# A minibinder for an N-acetyltransferase

Target, an N-acetyltransferase: MEDFPRWAEAMAHESARFIGGPMAPEASWRGFMTVAGAWALTGVSMFSMIDKATGLWMGRIGPWRPEGWPGNEVGYGVHPEARGKGLAYEAAVAAMDYAFDVLDWPDVIHCIDPANVASQALASRLGSSLIGPTKLPPPYDHVSPDKWGQSREHWRAARRS

Starting binder: MSEEDEARVVVFPLEGERVDVLRSGSELFLMPQNLYRRLKKSASSRKDAVRKIDEAYAEYVRRHGRKVVRRR

Nothing here was measured experimentally; all structures and binding effects are computational predictions.

## The strands and the first helix

The first mutant carried L30Q. In the starting design, which served as the reference, Leu30 lay on the binder's third strand against target Phe47, Met49, Ile61 and Ala91. The predicted interface was far worse than the reference's. No reliable pose emerged, probably because a polar amide is costly to bury among nonpolar side chains.

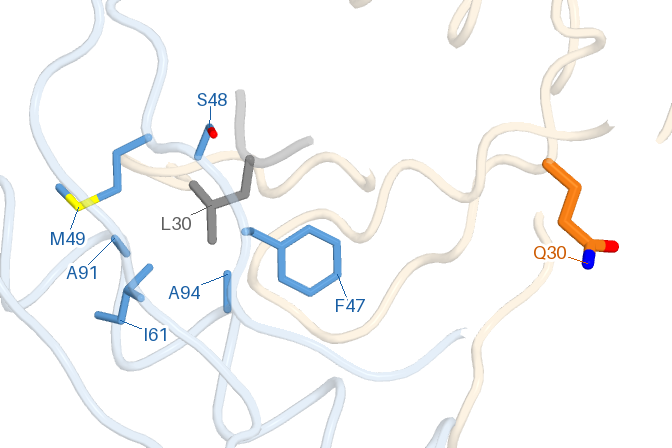
L30Q overlaid on the reference pose near target Phe47, Met49, Ile61 and Ala91, with the old side chain gray, the new one orange and target residues blue. Dashes in these pictures mark polar contacts in a single prediction; the text goes by what most predictions agree on, which may be fewer bonds.

V9M and L22Y were made together. Val9, on the binder's first strand, touched target Tyr98 and Val102, while Leu22, on the second, touched Phe47, Ala94 and Tyr98. The predicted binding call was no change. Met9 reached target Phe47 and Tyr98, and Tyr22 kept only Ala94. Binder Gly25 gained a backbone hydrogen bond to target Glu90, but binder Asp20 stopped packing on Tyr98. Gains and losses may have cancelled.

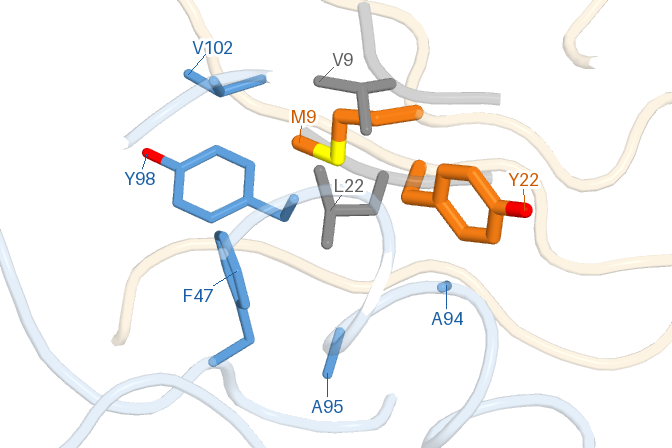
V9M and L22Y beside target Phe47, Ala94, Tyr98 and Val102.

The next mutant combined D20V and Q33R. Binder Asp20, on the second strand, packed against target Tyr98 and hydrogen-bonded to it. Gln33, in the first helix, lay against target Phe32 and Ala36 and hydrogen-bonded to their backbones. Modelled target engagement fell relative to the reference. The mutant had no dependable pose, and either swap could have been responsible.

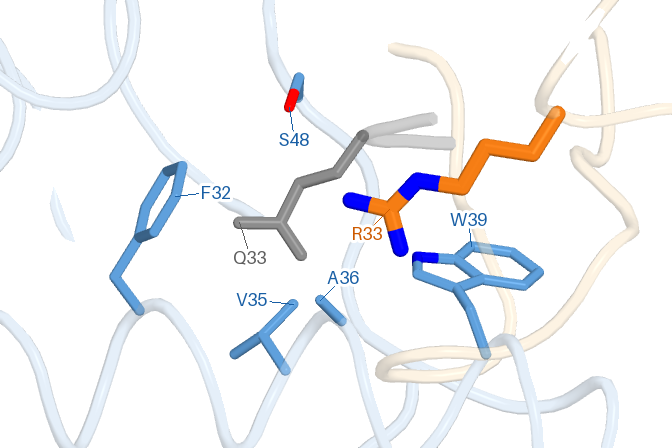
Q33R overlaid on the reference pose near target Phe32, Ala36 and Trp39.

K40H changed a lysine in the binder's first helix that rested on target Met1. The predicted interface was likely equal to the reference's. His40 only grazed target Glu2, and binder Glu27 lost its packing on target Glu90. The lysine's contact seemed to contribute little, so the reference stayed.

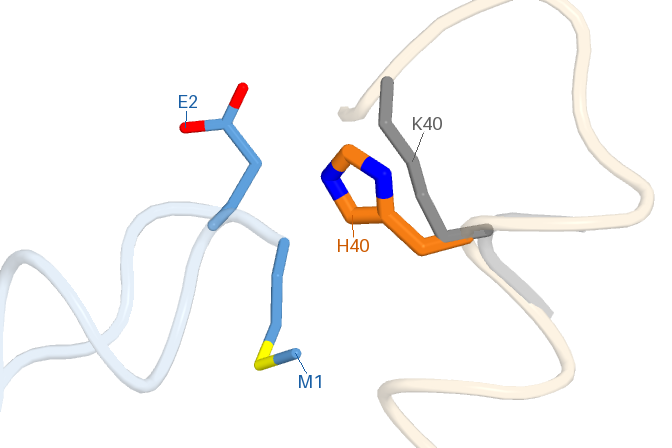
K40H beside target Met1 and Glu2.

## The loops and the nonpolar patch

S24D and V69W altered two binder loops. Ser24 sat against target Ala94, and Val69 just brushed target Val102. The computed binding call was essentially no change. Neither new side chain held a steady contact, and the pose shifted. Binder Arg37 and Val50 picked up target Phe32 and Thr54, respectively, while binder Asp20 lost Tyr98 and Leu22 lost Phe47. The shift apparently traded one set of contacts for a comparable one.

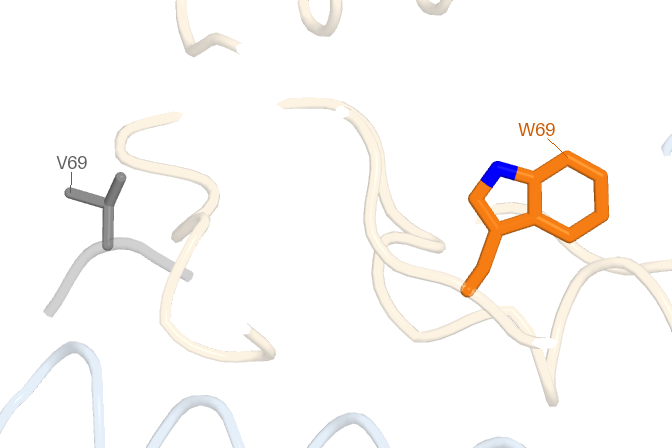
V69W with the old binder overlaid on the new pose and no target residue near enough to draw.

L30K returned to the binder leucine seated among target Phe47, Met49, Ile61 and Ala91. Predicted engagement was reduced, and the binder could not be placed with confidence. Lysine has a long aliphatic stem, but its charged tip probably suited this pocket poorly, as glutamine's amide had.

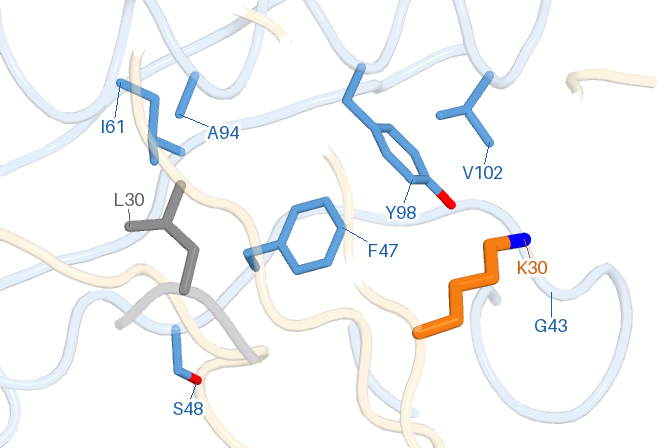
L30K overlaid on the reference pose near target Phe47, Ile61, Ala94 and Tyr98.

D20I, made alone, replaced the binder aspartate that packed on and hydrogen-bonded to target Tyr98. The modelled interface was far worse than the reference's, with no trustworthy pose. Isoleucine, like the valine tried earlier, branches at the beta carbon, and bulk so close to the backbone may have fitted badly here.

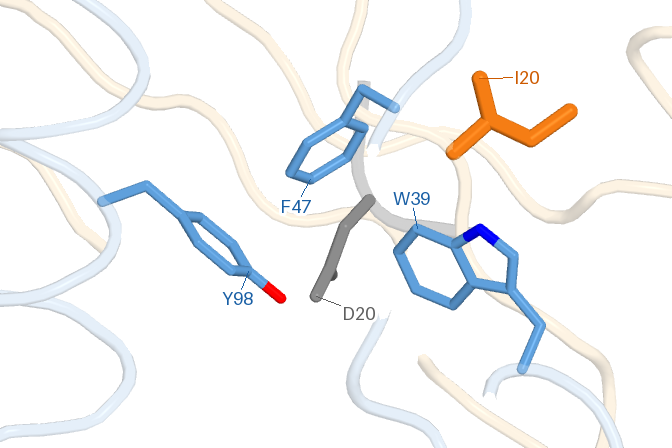
D20I overlaid on the reference pose near target Trp39, Phe47 and Tyr98.

## Around the central strand

Y36F was paired with R71M. Tyr36, in the binder's first helix, touched target Met1, Asp3 and Ile50 and hydrogen-bonded to the Gly55 backbone. Arg71, in the binder's tail, leaned on target Val102. The predicted binding call was a large loss, and no convincing pose was found. Removing the tyrosine hydroxyl may have cost the bond to Gly55, but neither swap was tested alone.

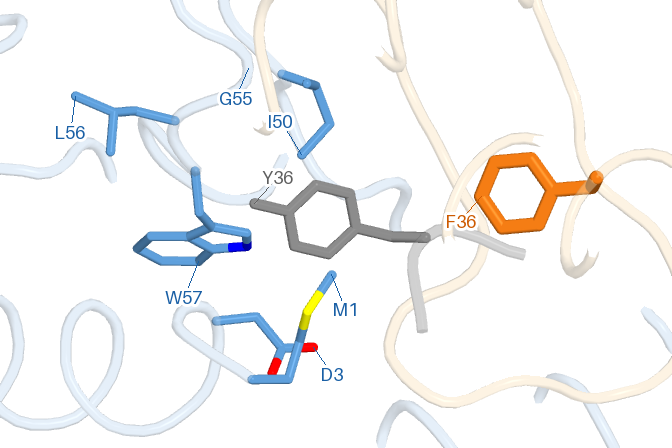
Y36F overlaid on the reference pose near target Met1, Asp3, Ile50 and Gly55.

P32V changed the proline between the binder's third strand and first helix, which rested against target Trp39 and Phe47. Computed engagement dropped sharply, leaving no reliable pose. Valine is also nonpolar, so the loss probably reflected proline's ring, which both fixes the backbone and sits well against aromatic faces.

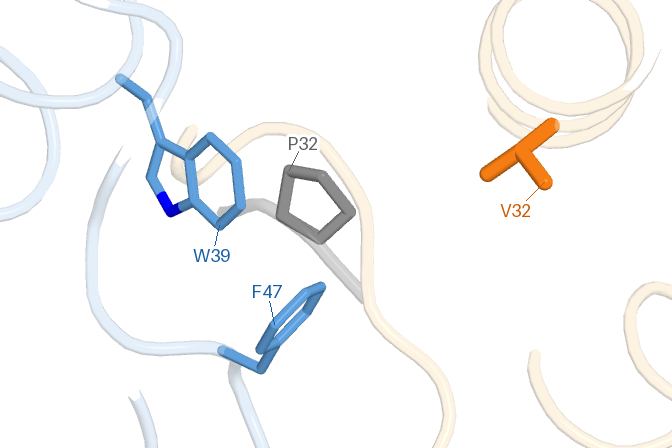
P32V overlaid on the reference pose beside target Trp39 and Phe47.

E6R and A7P fell in the binder's N-terminal loop, where Glu6 formed a salt bridge with target Arg159 and Ala7 touched target Ala94. The predicted interface was far poorer than the reference's, and the placement was uncertain. Arg6 could have repelled Arg159, or Pro7 could have distorted the approach to the first strand; this mutant could not separate the two.

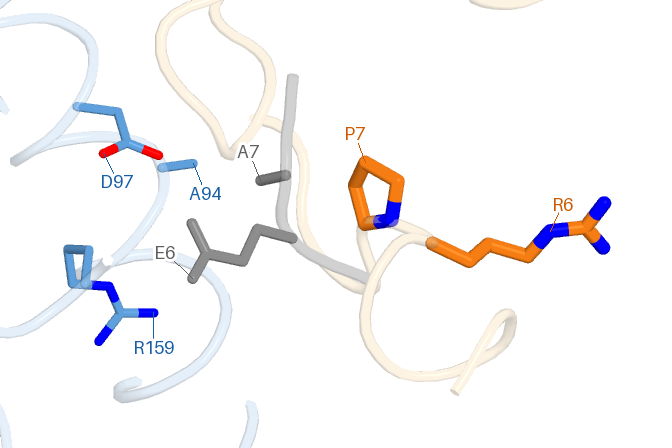
E6R and A7P overlaid on the reference pose near target Ala94, Asp97 and Arg159.

V69I enlarged the binder tail residue that skimmed target Val102. The modelled binding call was no change. Ile69 lay against target Asp97 and Asp101, where a nonpolar side chain presumably had little to gain. The starting design remained the reference.

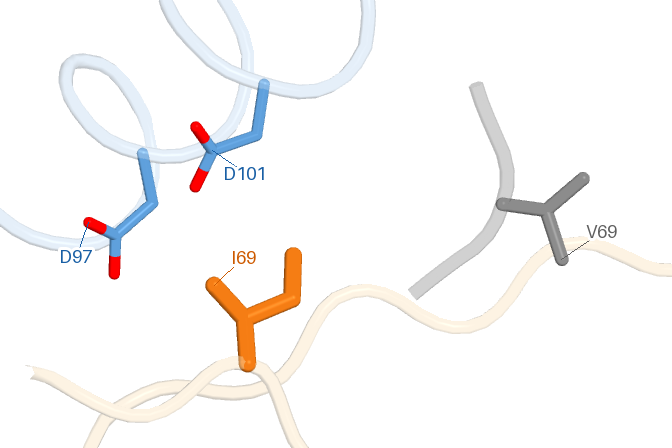
V69I near target Asp97 and Asp101, with the old binder overlaid on the new pose.

## The strand pairing and its flanks

S26R and M31I were made together. Binder Ser26, in a loop, made a backbone hydrogen bond to target Glu90. Met31, on the third strand, paired backbone to backbone with target Ser48 and packed on Ile50. Predicted engagement improved over the reference. Arg26 made only glancing contact with target Lys52, while Ile31 kept both of methionine's interactions. Isoleucine's preference for strands may have steadied the pairing, but the contacts did not explain the gain, and neither swap could be credited alone. Both were carried into the new reference.

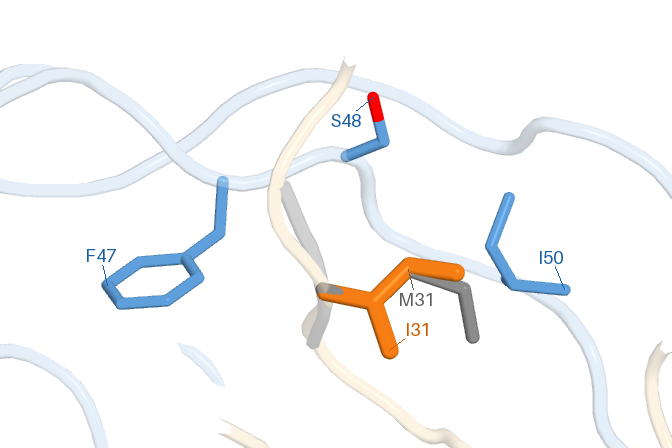
M31I beside target Phe47, Ser48 and Ile50.

L28Y changed a residue on the binder's third strand that touched target Leu87 and Ala91. The predicted interface was worse than that of the new reference. Tyr28 kept Leu87 and reached target Met49, Ile50, Asp51 and Met58, but it left Ala91, and binder Ile31 lost its packing on Ile50. Although the ring touched more residues, its bulk may have disturbed the fit of the paired strands.

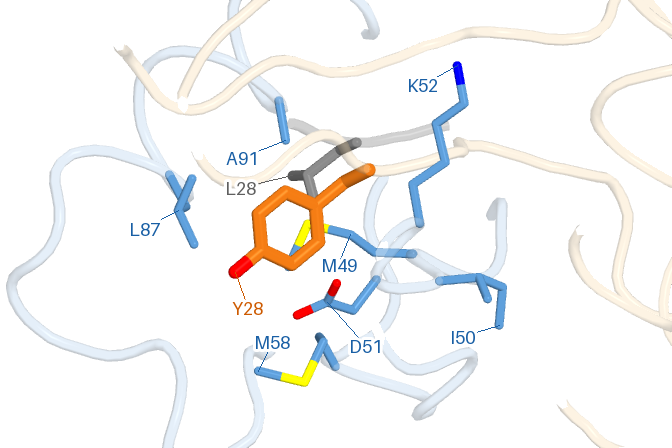
L28Y among target Met49, Ile50, Asp51, Met58, Leu87 and Ala91.

R46K altered the binder's second helix, where Arg46 hydrogen-bonded to the backbone of target Thr54 and lay against Gly55 and Leu56. The computed binding call was a loss. Lys46 kept that packing and formed a salt bridge with target Glu2, but the backbone bond was gone. Positive charge alone seemed insufficient; arginine's longer reach and several hydrogen-bond donors probably suited this loop better.

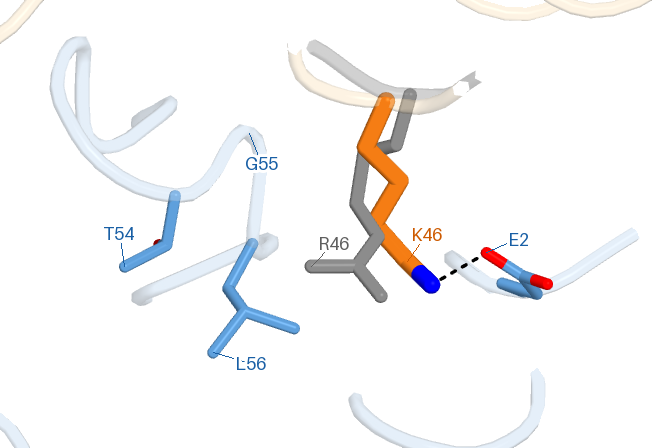
R46K near target Glu2, Thr54, Gly55 and Leu56.

I31E replaced the recently adopted binder isoleucine, which paired with target Ser48 and packed on Ile50. Modelled engagement was greatly reduced, with no credible pose. Methionine and isoleucine had both offered Ile50 a nonpolar surface, whereas glutamate probably put a charge where it was hard to solvate.

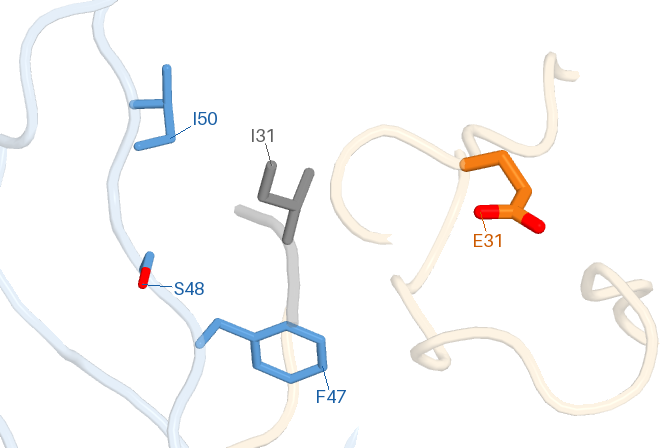
I31E overlaid on the reference pose near target Phe47, Ser48 and Ile50.

## The first helix and the second strand

K40L revisited binder Lys40, which in the current reference formed a salt bridge with target Glu2. The predicted interface was far better than the reference's. Leu40 packed on target Met1, and nearby charges rearranged: binder Arg37 formed a salt bridge with Glu2, while binder Arg46 bonded to the Glu2 backbone and paired with Asp3. Some packing was lost, including binder Leu22 on target Ala94 and Gln33 on Ala36. Leucine may have given Met1 a better nonpolar partner than lysine or histidine had, leaving the acidic residues to the arginines. This mutant became the reference.

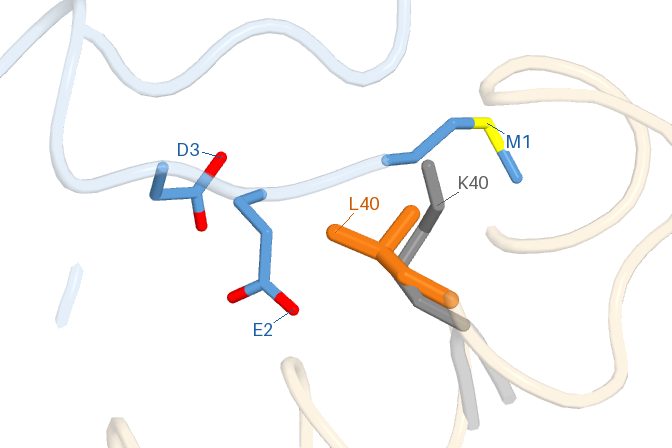
K40L beside target Met1, Glu2 and Asp3.

D20L changed binder Asp20, still packed against and hydrogen-bonded to target Tyr98. The predicted binding call was a gain. Leu20 packed on both Phe47 and Tyr98, and binder Arg18 now hydrogen-bonded to Tyr98 and lay against it. Binder Leu22 left these two rings and regained target Ala94. Leucine branches one carbon farther out than valine or isoleucine, as aspartate does, which may have let it fit while adding nonpolar contact. The earlier swaps here were made in the starting design, however, so the comparison was imperfect. D20L was kept.

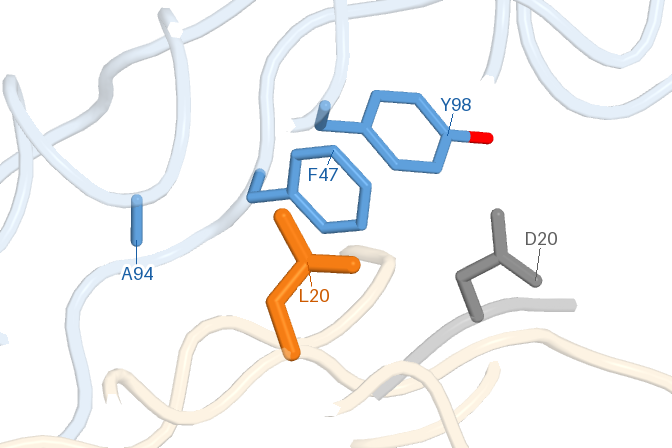
D20L near target Phe47, Ala94 and Tyr98, with the old binder overlaid on the new pose.

## What the target wants from a binder

The best design carried D20L, S26R, M31I and K40L. It had a confidently modelled interface and was predicted to bind far better than the start.

Final binder: MSEEDEARVVVFPLEGERVLVLRSGRELFLIPQNLYRRLLKSASSRKDAVRKIDEAYAEYVRRHGRKVVRRR

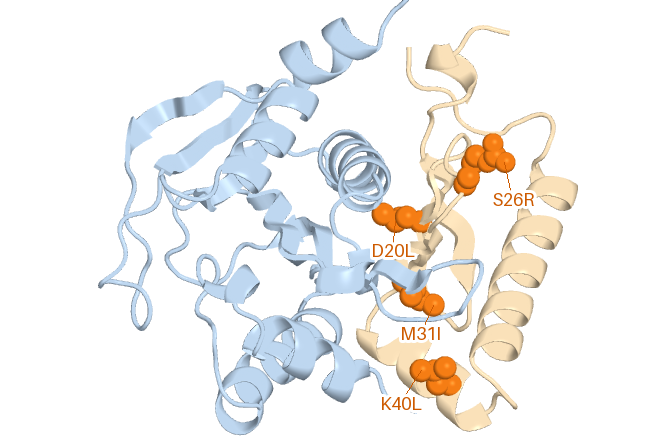
The final complex, with the target pale blue, the binder pale orange and side chains that differ from the start shown as orange spheres.

The predictions favored a binder strand paired with the target's own, with binder Glu27, Phe29 and Ile31 making backbone bonds to target Lys52, Ile50 and Ser48, respectively. Its side chains carried the nonpolar core: Leu28 against target Leu87 and Ala91, Leu30 against Phe47, Ile61 and Ala91, and Ile31 against Ile50. Just beyond it, binder Pro32 was favored against target Trp39 and Phe47, and Leu20 against Phe47 and Tyr98.

At the edge, the models preferred arginine at binder position 46, by the target's Gly55 loop and Asp3, and leucine at 40, although its contact with target Met1 did not persist in the final model. Binder Gln33 and Tyr36 held hydrogen bonds to the target backbone and seemed worth keeping, though each was changed only alongside another swap. Position 69 appeared to matter little.

The predictions argued against polar or charged side chains at binder position 30, glutamate at 31, tyrosine at 28, valine at 32, lysine at 46 and beta-branching at 20. They favored nonpolar side chains shaped to their site, since added bulk or extra contacts alone did not ensure a better predicted interface.